# Designing a minibinder for a bacterial fertility inhibition FinO-like protein

Target sequence: MPVVGKMEVIIKISEFPEDVKTITNNWKEFVVEADGKQITITAKPKMFNKIEQAKQQFPQWVAAINGKIGDMDEKGFSLVDASIQVFEKKPKPEAATQLAS

Starting binder: GLLKKLPPVGGDIQFFQDGDGDSIIRIDGNHFSPNIVIRAIKKRLGKKVNVKKLKRKLKKAKKILKKHPDKKAKVFIFIDDDGDPQVNVDIDN

Here is the predicted structure of the unmutated complex.
Amino acid sequence: MPVVGKMEVIIKISEFPEDVKTITNNWKEFVVEADGKQITITAKPKMFNKIEQAKQQFPQWVAAINGKIGDMDEKGFSLVDASIQVFEKKPKPEAATQLAS
Amino acid sequence: GLLKKLPPVGGDIQFFQDGDGDSIIRIDGNHFSPNIVIRAIKKRLGKKVNVKKLKRKLKKAKKILKKHPDKKAKVFIFIDDDGDPQVNVDIDN
């Protein structure tokens, strides 16, 4: 008999996702590319709102996204009912000083 | 990017790291020792971590958890490639 294990995945993003869809029960669905895979993420409105608030409040931010692994195919997999945590990312002073625009 | 889970270092402490040098640490539960958590993080990340700032933020998180003793909680720690820590408390209502 195979040993029972737990699989845990965290996906880090630093940009607001494109083409966010509202699906059943006002959940949000969006796709992230990570390590050459397409990850379809569904999250409750309360969890997705954390990313929306981060975009409003911080010029740079990071979101850590984890959830249950759902359907898998050749392109990637889904994360269902994602848990989302957001952190501010501060620009490095040297890089900010050298940016001439 | 997709974070890789690293082997466990201590009890309810789970480490996730990516190729950019960022680390995410998750503590499941309402109780934890800040000193034990910091020791585990230093063992994995070495000298790159701002230990004084991390200790201060973990103590603040513990104070928040003491206000909600009957609720399920998780503590998330983000440490960037410069060793700068941030701590979020997620309390399930």

All structures here, and every gain, loss or tie, are computational estimates rather than measurements.

## Around target I10, K12 and F87

Suppose L3V, D20T and D81S are introduced into the binder. What happens to its binding?

Result: Probably little change, by prediction, so the starting design remains the baseline. V3 trades contacts with target I10, I11 and K12 for A34. T20 hydrogen-bonds to target K12 in place of a salt bridge, and S81 lets go of target K92. These original contacts appear individually dispensable.

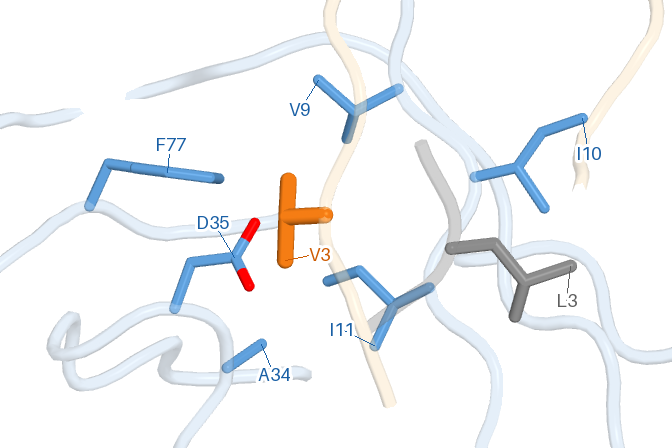
L3V near target I10, I11 and A34, with the old binder overlaid on the new pose (old side chain gray, new orange, target residues blue). In every panel, a dashed line is a polar contact in that particular model; the description keeps to bonds found in a majority of the models.

Do F16R, D82K and D90E make a better or a worse binder?

Result: Neither; predicted binding is comparable, and the baseline stands. In a shifted pose, R16 pairs with target D35 instead of resting on E8 and I10. K82 loses the salt bridge to target K92, while E90 moves its hydrogen bond from target Q85 to S83. Gains and losses may cancel.

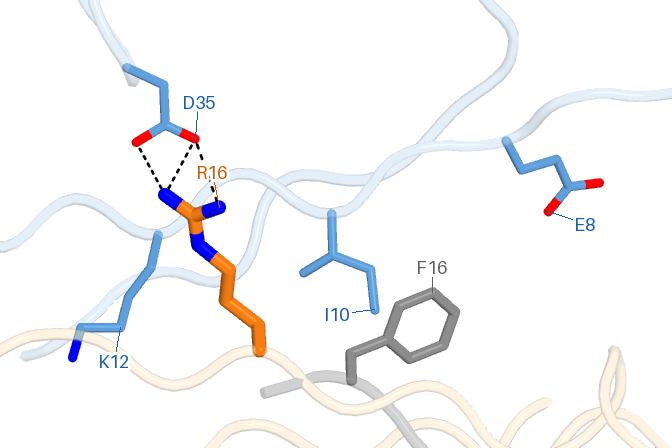
F16R beside target E8, I10, K12 and D35.

D22P, F78M and N88Q: keep or toss?

Result: Toss; predicted binding worsens. M78 and Q88 retain their predecessors' partners. P22, however, gives up salt bridges to target K12 and K89 for a backbone hydrogen bond, and binder D20 also loses K12. Weaker charge pairing is a plausible cause.

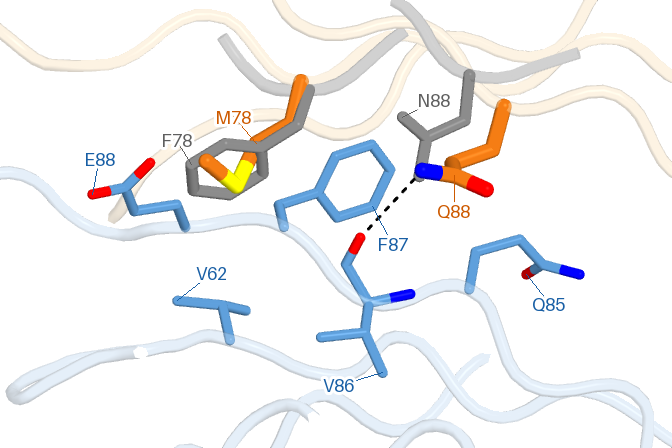
N88Q and F78M near target V62, V86 and F87.

Claim: the candidate with L2I and F16I beats the baseline. Agree or disagree?

Result: Disagree; the two are computed to be about equal, and neither swap stays. I2 loses target V9 as the pose shifts, while I16 lies against target I10 and K12. Position 16 seems not to need a ring.

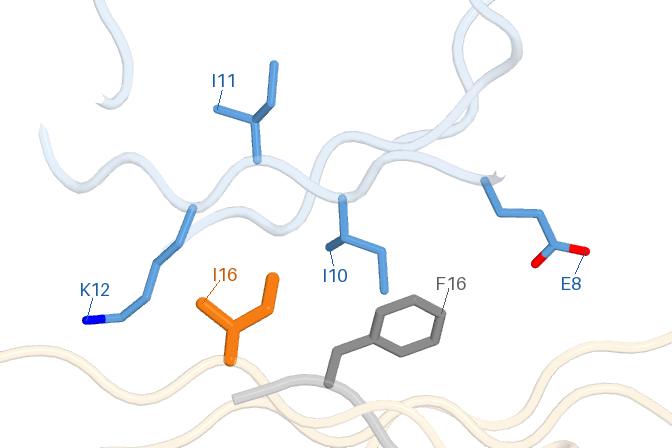
F16I beside target E8, I10 and K12.

What happens if the binder receives G1W and I24V?

Result: Little change is predicted, so the baseline holds. W1 keeps its backbone hydrogen bond to target K12 and adds packing there. The shorter V24 still touches target I10 but no longer reaches A64.

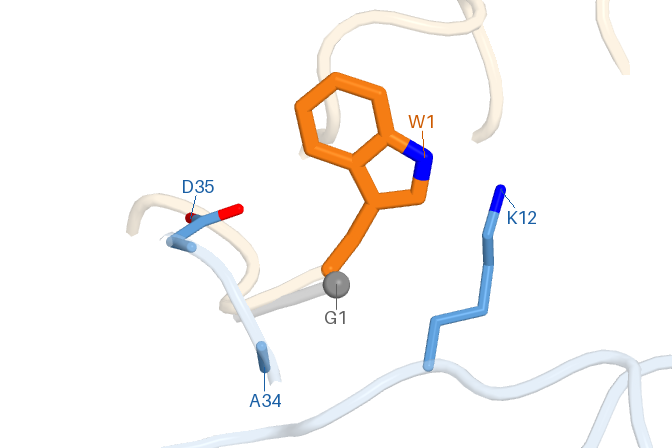
G1W near target K12, A34 and D35.

Is the binder better or worse with Q14L and F78Y?

Result: Better, by prediction, and this candidate becomes the baseline. L14 only grazes target E8, as glutamine did, and Y78 covers the same target V62 and F87. The pose shifts, moving binder I24 from target I10 to K12, but the contacts do not clearly explain the gain.

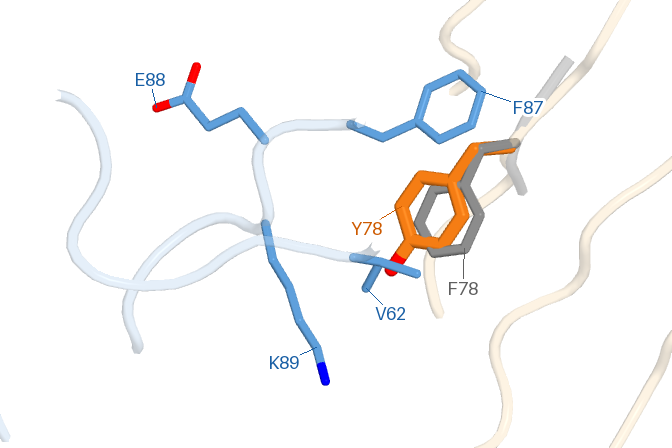
F78Y beside target V62 and F87.

## The target face around A64, N66 and S83

F76W and D90E: keep or toss?

Result: Keep both; predicted binding improves. Where F76 touched only target Q85, the larger W76 also spans I10, A64 and N66. E90, one carbon longer than aspartate, turns a glancing contact into a hydrogen bond with target S83. Either could contribute.

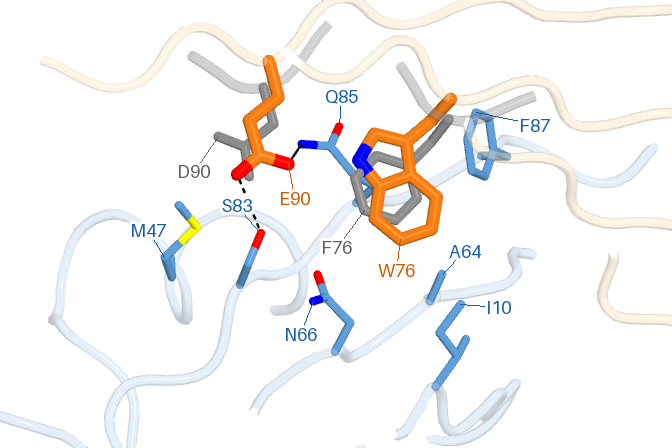
F76W and D90E among target I10, A64, N66, S83 and Q85.

Claim: adding L3M, R26V and W76F beats the baseline. Agree or disagree?

Result: Agree; it is predicted to bind better, and all three carry forward. V26 exchanges a salt bridge with target E8 for packing on I10 and N66. The restored F76 now covers target A64, N66, S83, Q85 and F87, and binder K74 gains a hydrogen bond to N66. Position 3 has no stable contact before or after, so a closer fit of the strands is the likelier explanation.

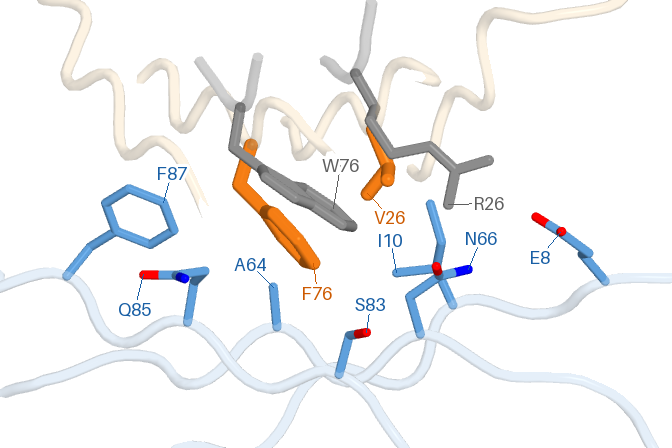
W76F and R26V near target E8, I10, A64, N66 and F87.

## The target's hydrophobic patch and flanking lysines

Suppose I24F and D81E are introduced. How does binding respond?

Result: It is expected to stay much the same, so the baseline remains. Besides target K12 and A64, F24 reaches I10, V62, A63 and F87, while E81 loses the salt bridge to target K92. A ring fits here, but broader contact brings this pair no net gain.

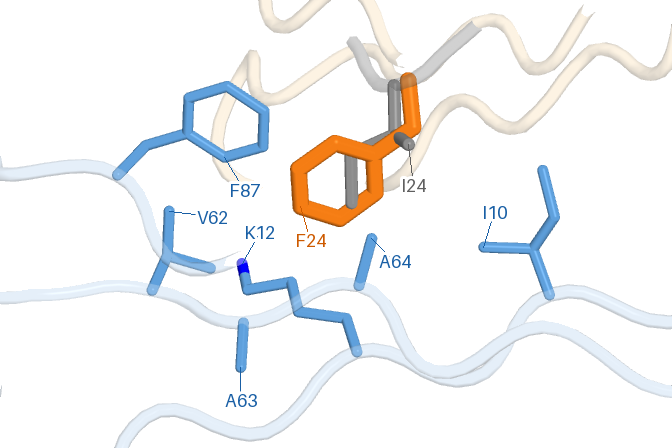
F24 from the I24F swap among target I10, K12, V62, A64 and F87.

Do I77V, I91L and D92Y make a better or a worse binder?

Result: A worse one, by prediction. Positions 77 and 91 have little or no target contact, whereas Y92 forfeits a salt bridge to target K44. Binder L14, V26 and F76 each lose a contact too, so the cost may reflect both lost charge and disturbed strand packing.

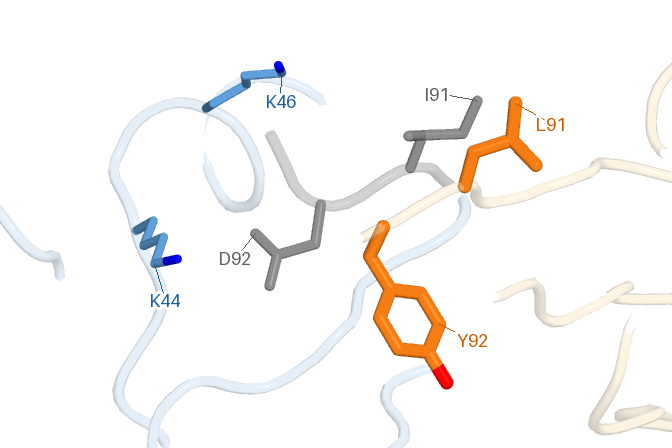
D92Y and I91L near target K44 and K46.

F15Y, I24S and D81N: keep or toss?

Result: Toss; predicted binding falls sharply. Position 15 stays out of contact. N81 loses target K92, a loss earlier candidates tolerated. The small, polar S24 leaves target A64, and binder D20 loses its bridge to K12. Since valine also left A64 without a net penalty, the loss of hydrophobic character at 24 is the stronger suspect.

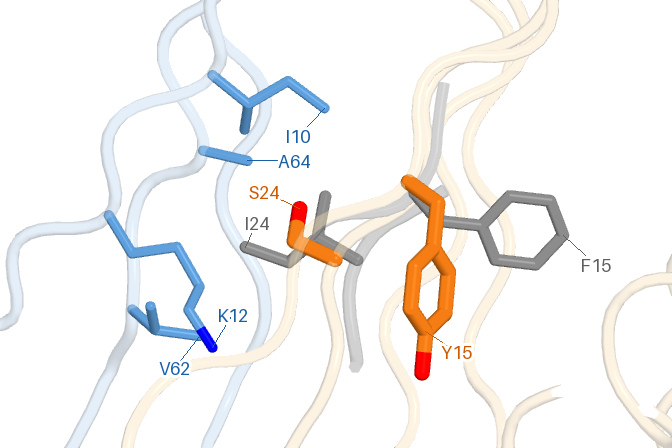
I24S and F15Y near target I10, K12, V62 and A64.

## From the target's central strands to its K92 loop

Claim: the candidate with F16Y, F76W and E90D beats the baseline. Agree or disagree?

Result: Disagree; it is predicted to bind worse. Y16 keeps the same partners and W76 adds target I84, but binder V26 loses target N66. D90 leaves target M47 and S83 for K50 and Q85. Tryptophan featured in an earlier gain, so its value may depend on its neighbours, or the other swaps may be responsible.

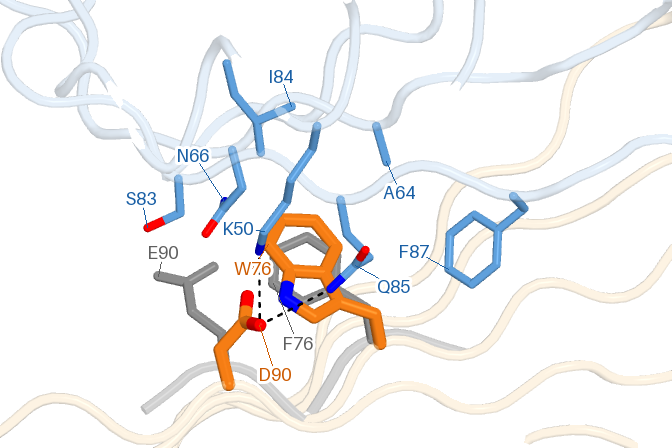
F76W and E90D near target K50, N66, S83 and Q85.

What happens if the binder receives K74S and F76Q?

Result: Predicted binding weakens greatly. S74 loses the hydrogen bonds to target N66 and S83, and Q76 retains only Q85 from the ring's broad footprint. Binder V26 and E90 lose their hold on N66 and S83 respectively, suggesting that these contacts support one another.

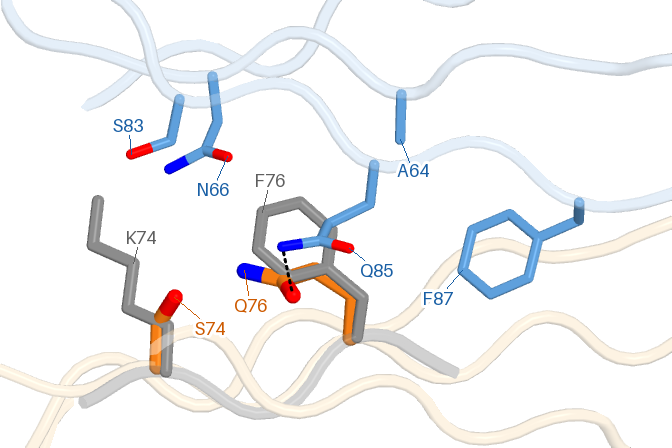
F76Q and K74S facing target A64, N66, S83, Q85 and F87.

Is the binder better or worse with F15V, F16H and D81Y?

Result: Neither; it is modelled as comparable, and the baseline stays. V15 just brushes target I10, and H16 preserves packing on I10 and K12. Y81 replaces its salt bridge with packing on target K92 and P93 and a hydrogen bond to the P91 backbone. This loop apparently accepts varied chemistry.

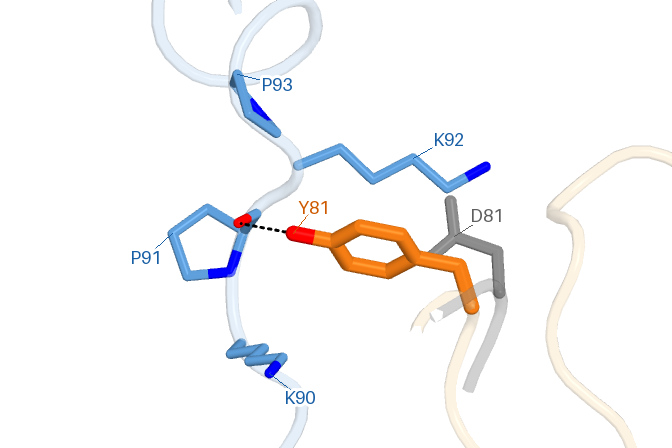
D81Y beside target P91, K92 and P93.

L14Y and F76Y: keep or toss?

Result: Toss; predicted binding worsens. Y14 keeps target E8 but loses I10, Y76 loses target S83, and binder V26 slips off N66. Binder D28 also sits near the like-charged target E8. The larger, more polar side chains may unsettle a snug fit.

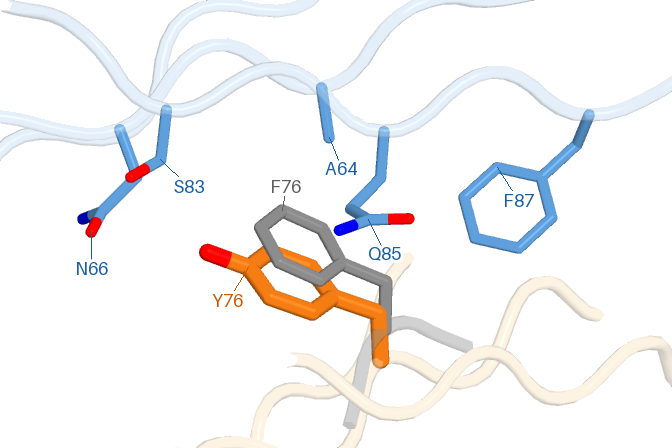
F76Y facing target A64, N66, S83, Q85 and F87.

Claim: the candidate with I24M and K74N beats the baseline. Agree or disagree?

Result: Disagree; it is predicted to bind far worse. M24 holds target A64 but moves from K12 toward V62 and F87. The short N74 loses both hydrogen bonds, and binder N88 loses its bond to the target V86 backbone. This echoes the K74S candidate, though methionine may share the blame.

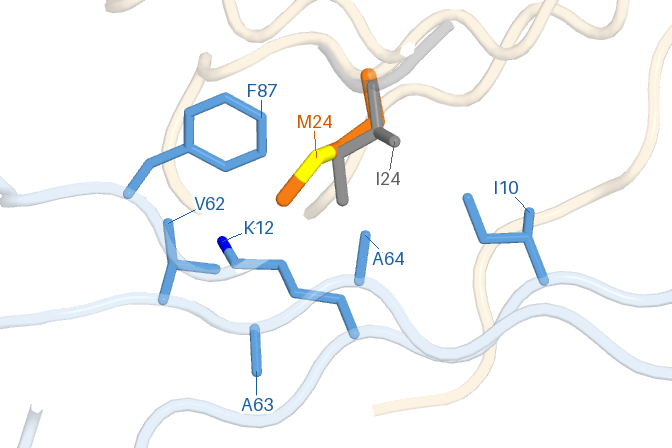
I24M among target K12, V62, A64 and F87.

Suppose K74Q, Y78L and E90Q are introduced. What happens to binding?

Result: It is predicted to weaken, and the baseline is retained. Q74 preserves the hydrogen bonds to target N66 and S83, though without the charge. L78 keeps target F87 but loses V62, and Q90 bonds to target K50 and Q85 instead of S83. Reduced ring coverage or either lost charge could account for the drop.

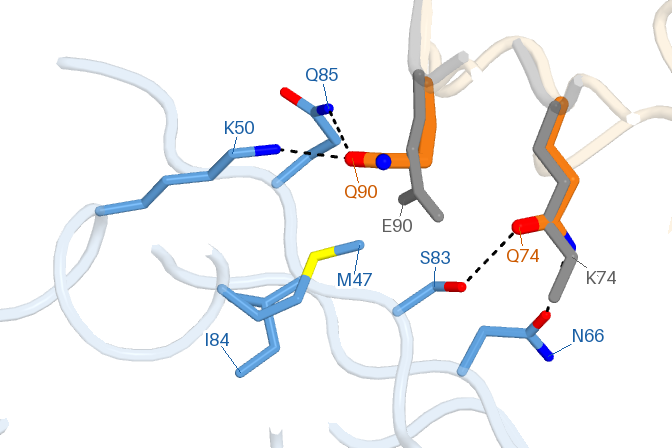
E90Q and K74Q near target M47, K50, N66, S83 and Q85.

## What the target asks of a binder

The best design carries L3M, Q14L, R26V, F78Y and D90E. It is predicted to bind far better than the start, with a confidently modelled interface.

Final binder: GLMKKLPPVGGDILFFQDGDGDSIIVIDGNHFSPNIVIRAIKKRLGKKVNVKKLKRKLKKAKKILKKHPDKKAKVFIYIDDDGDPQVNVEIDN

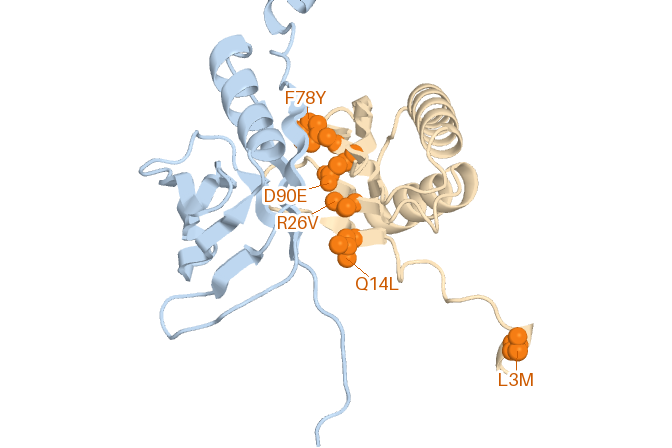
The final complex, with the target pale blue, the binder pale orange and side chains changed from the start as orange spheres.

The predictions favor hydrophobic coverage of target I10, V62, A64 and F87. Binder L14, I24 and V26 supply aliphatic packing, while F76 and Y78 supply rings. Positions 16 and 81 accept several kinds of side chain.

Around that patch, the predictions favor a long K74 reaching target N66 and S83, E90 meeting target M47 and S83, and Q86 and N88 bonding to the target backbone. Acidic binder residues at 18, 20 and 22 pair with target K12, and D92 with target K44.

Because the swaps come in groups, single-position lessons remain inferences. The candidates argue against shortening K74, putting polar side chains at 24 or 76, and loosening binder V26 from target N66. Added bulk alone is no reliable route to better predicted binding.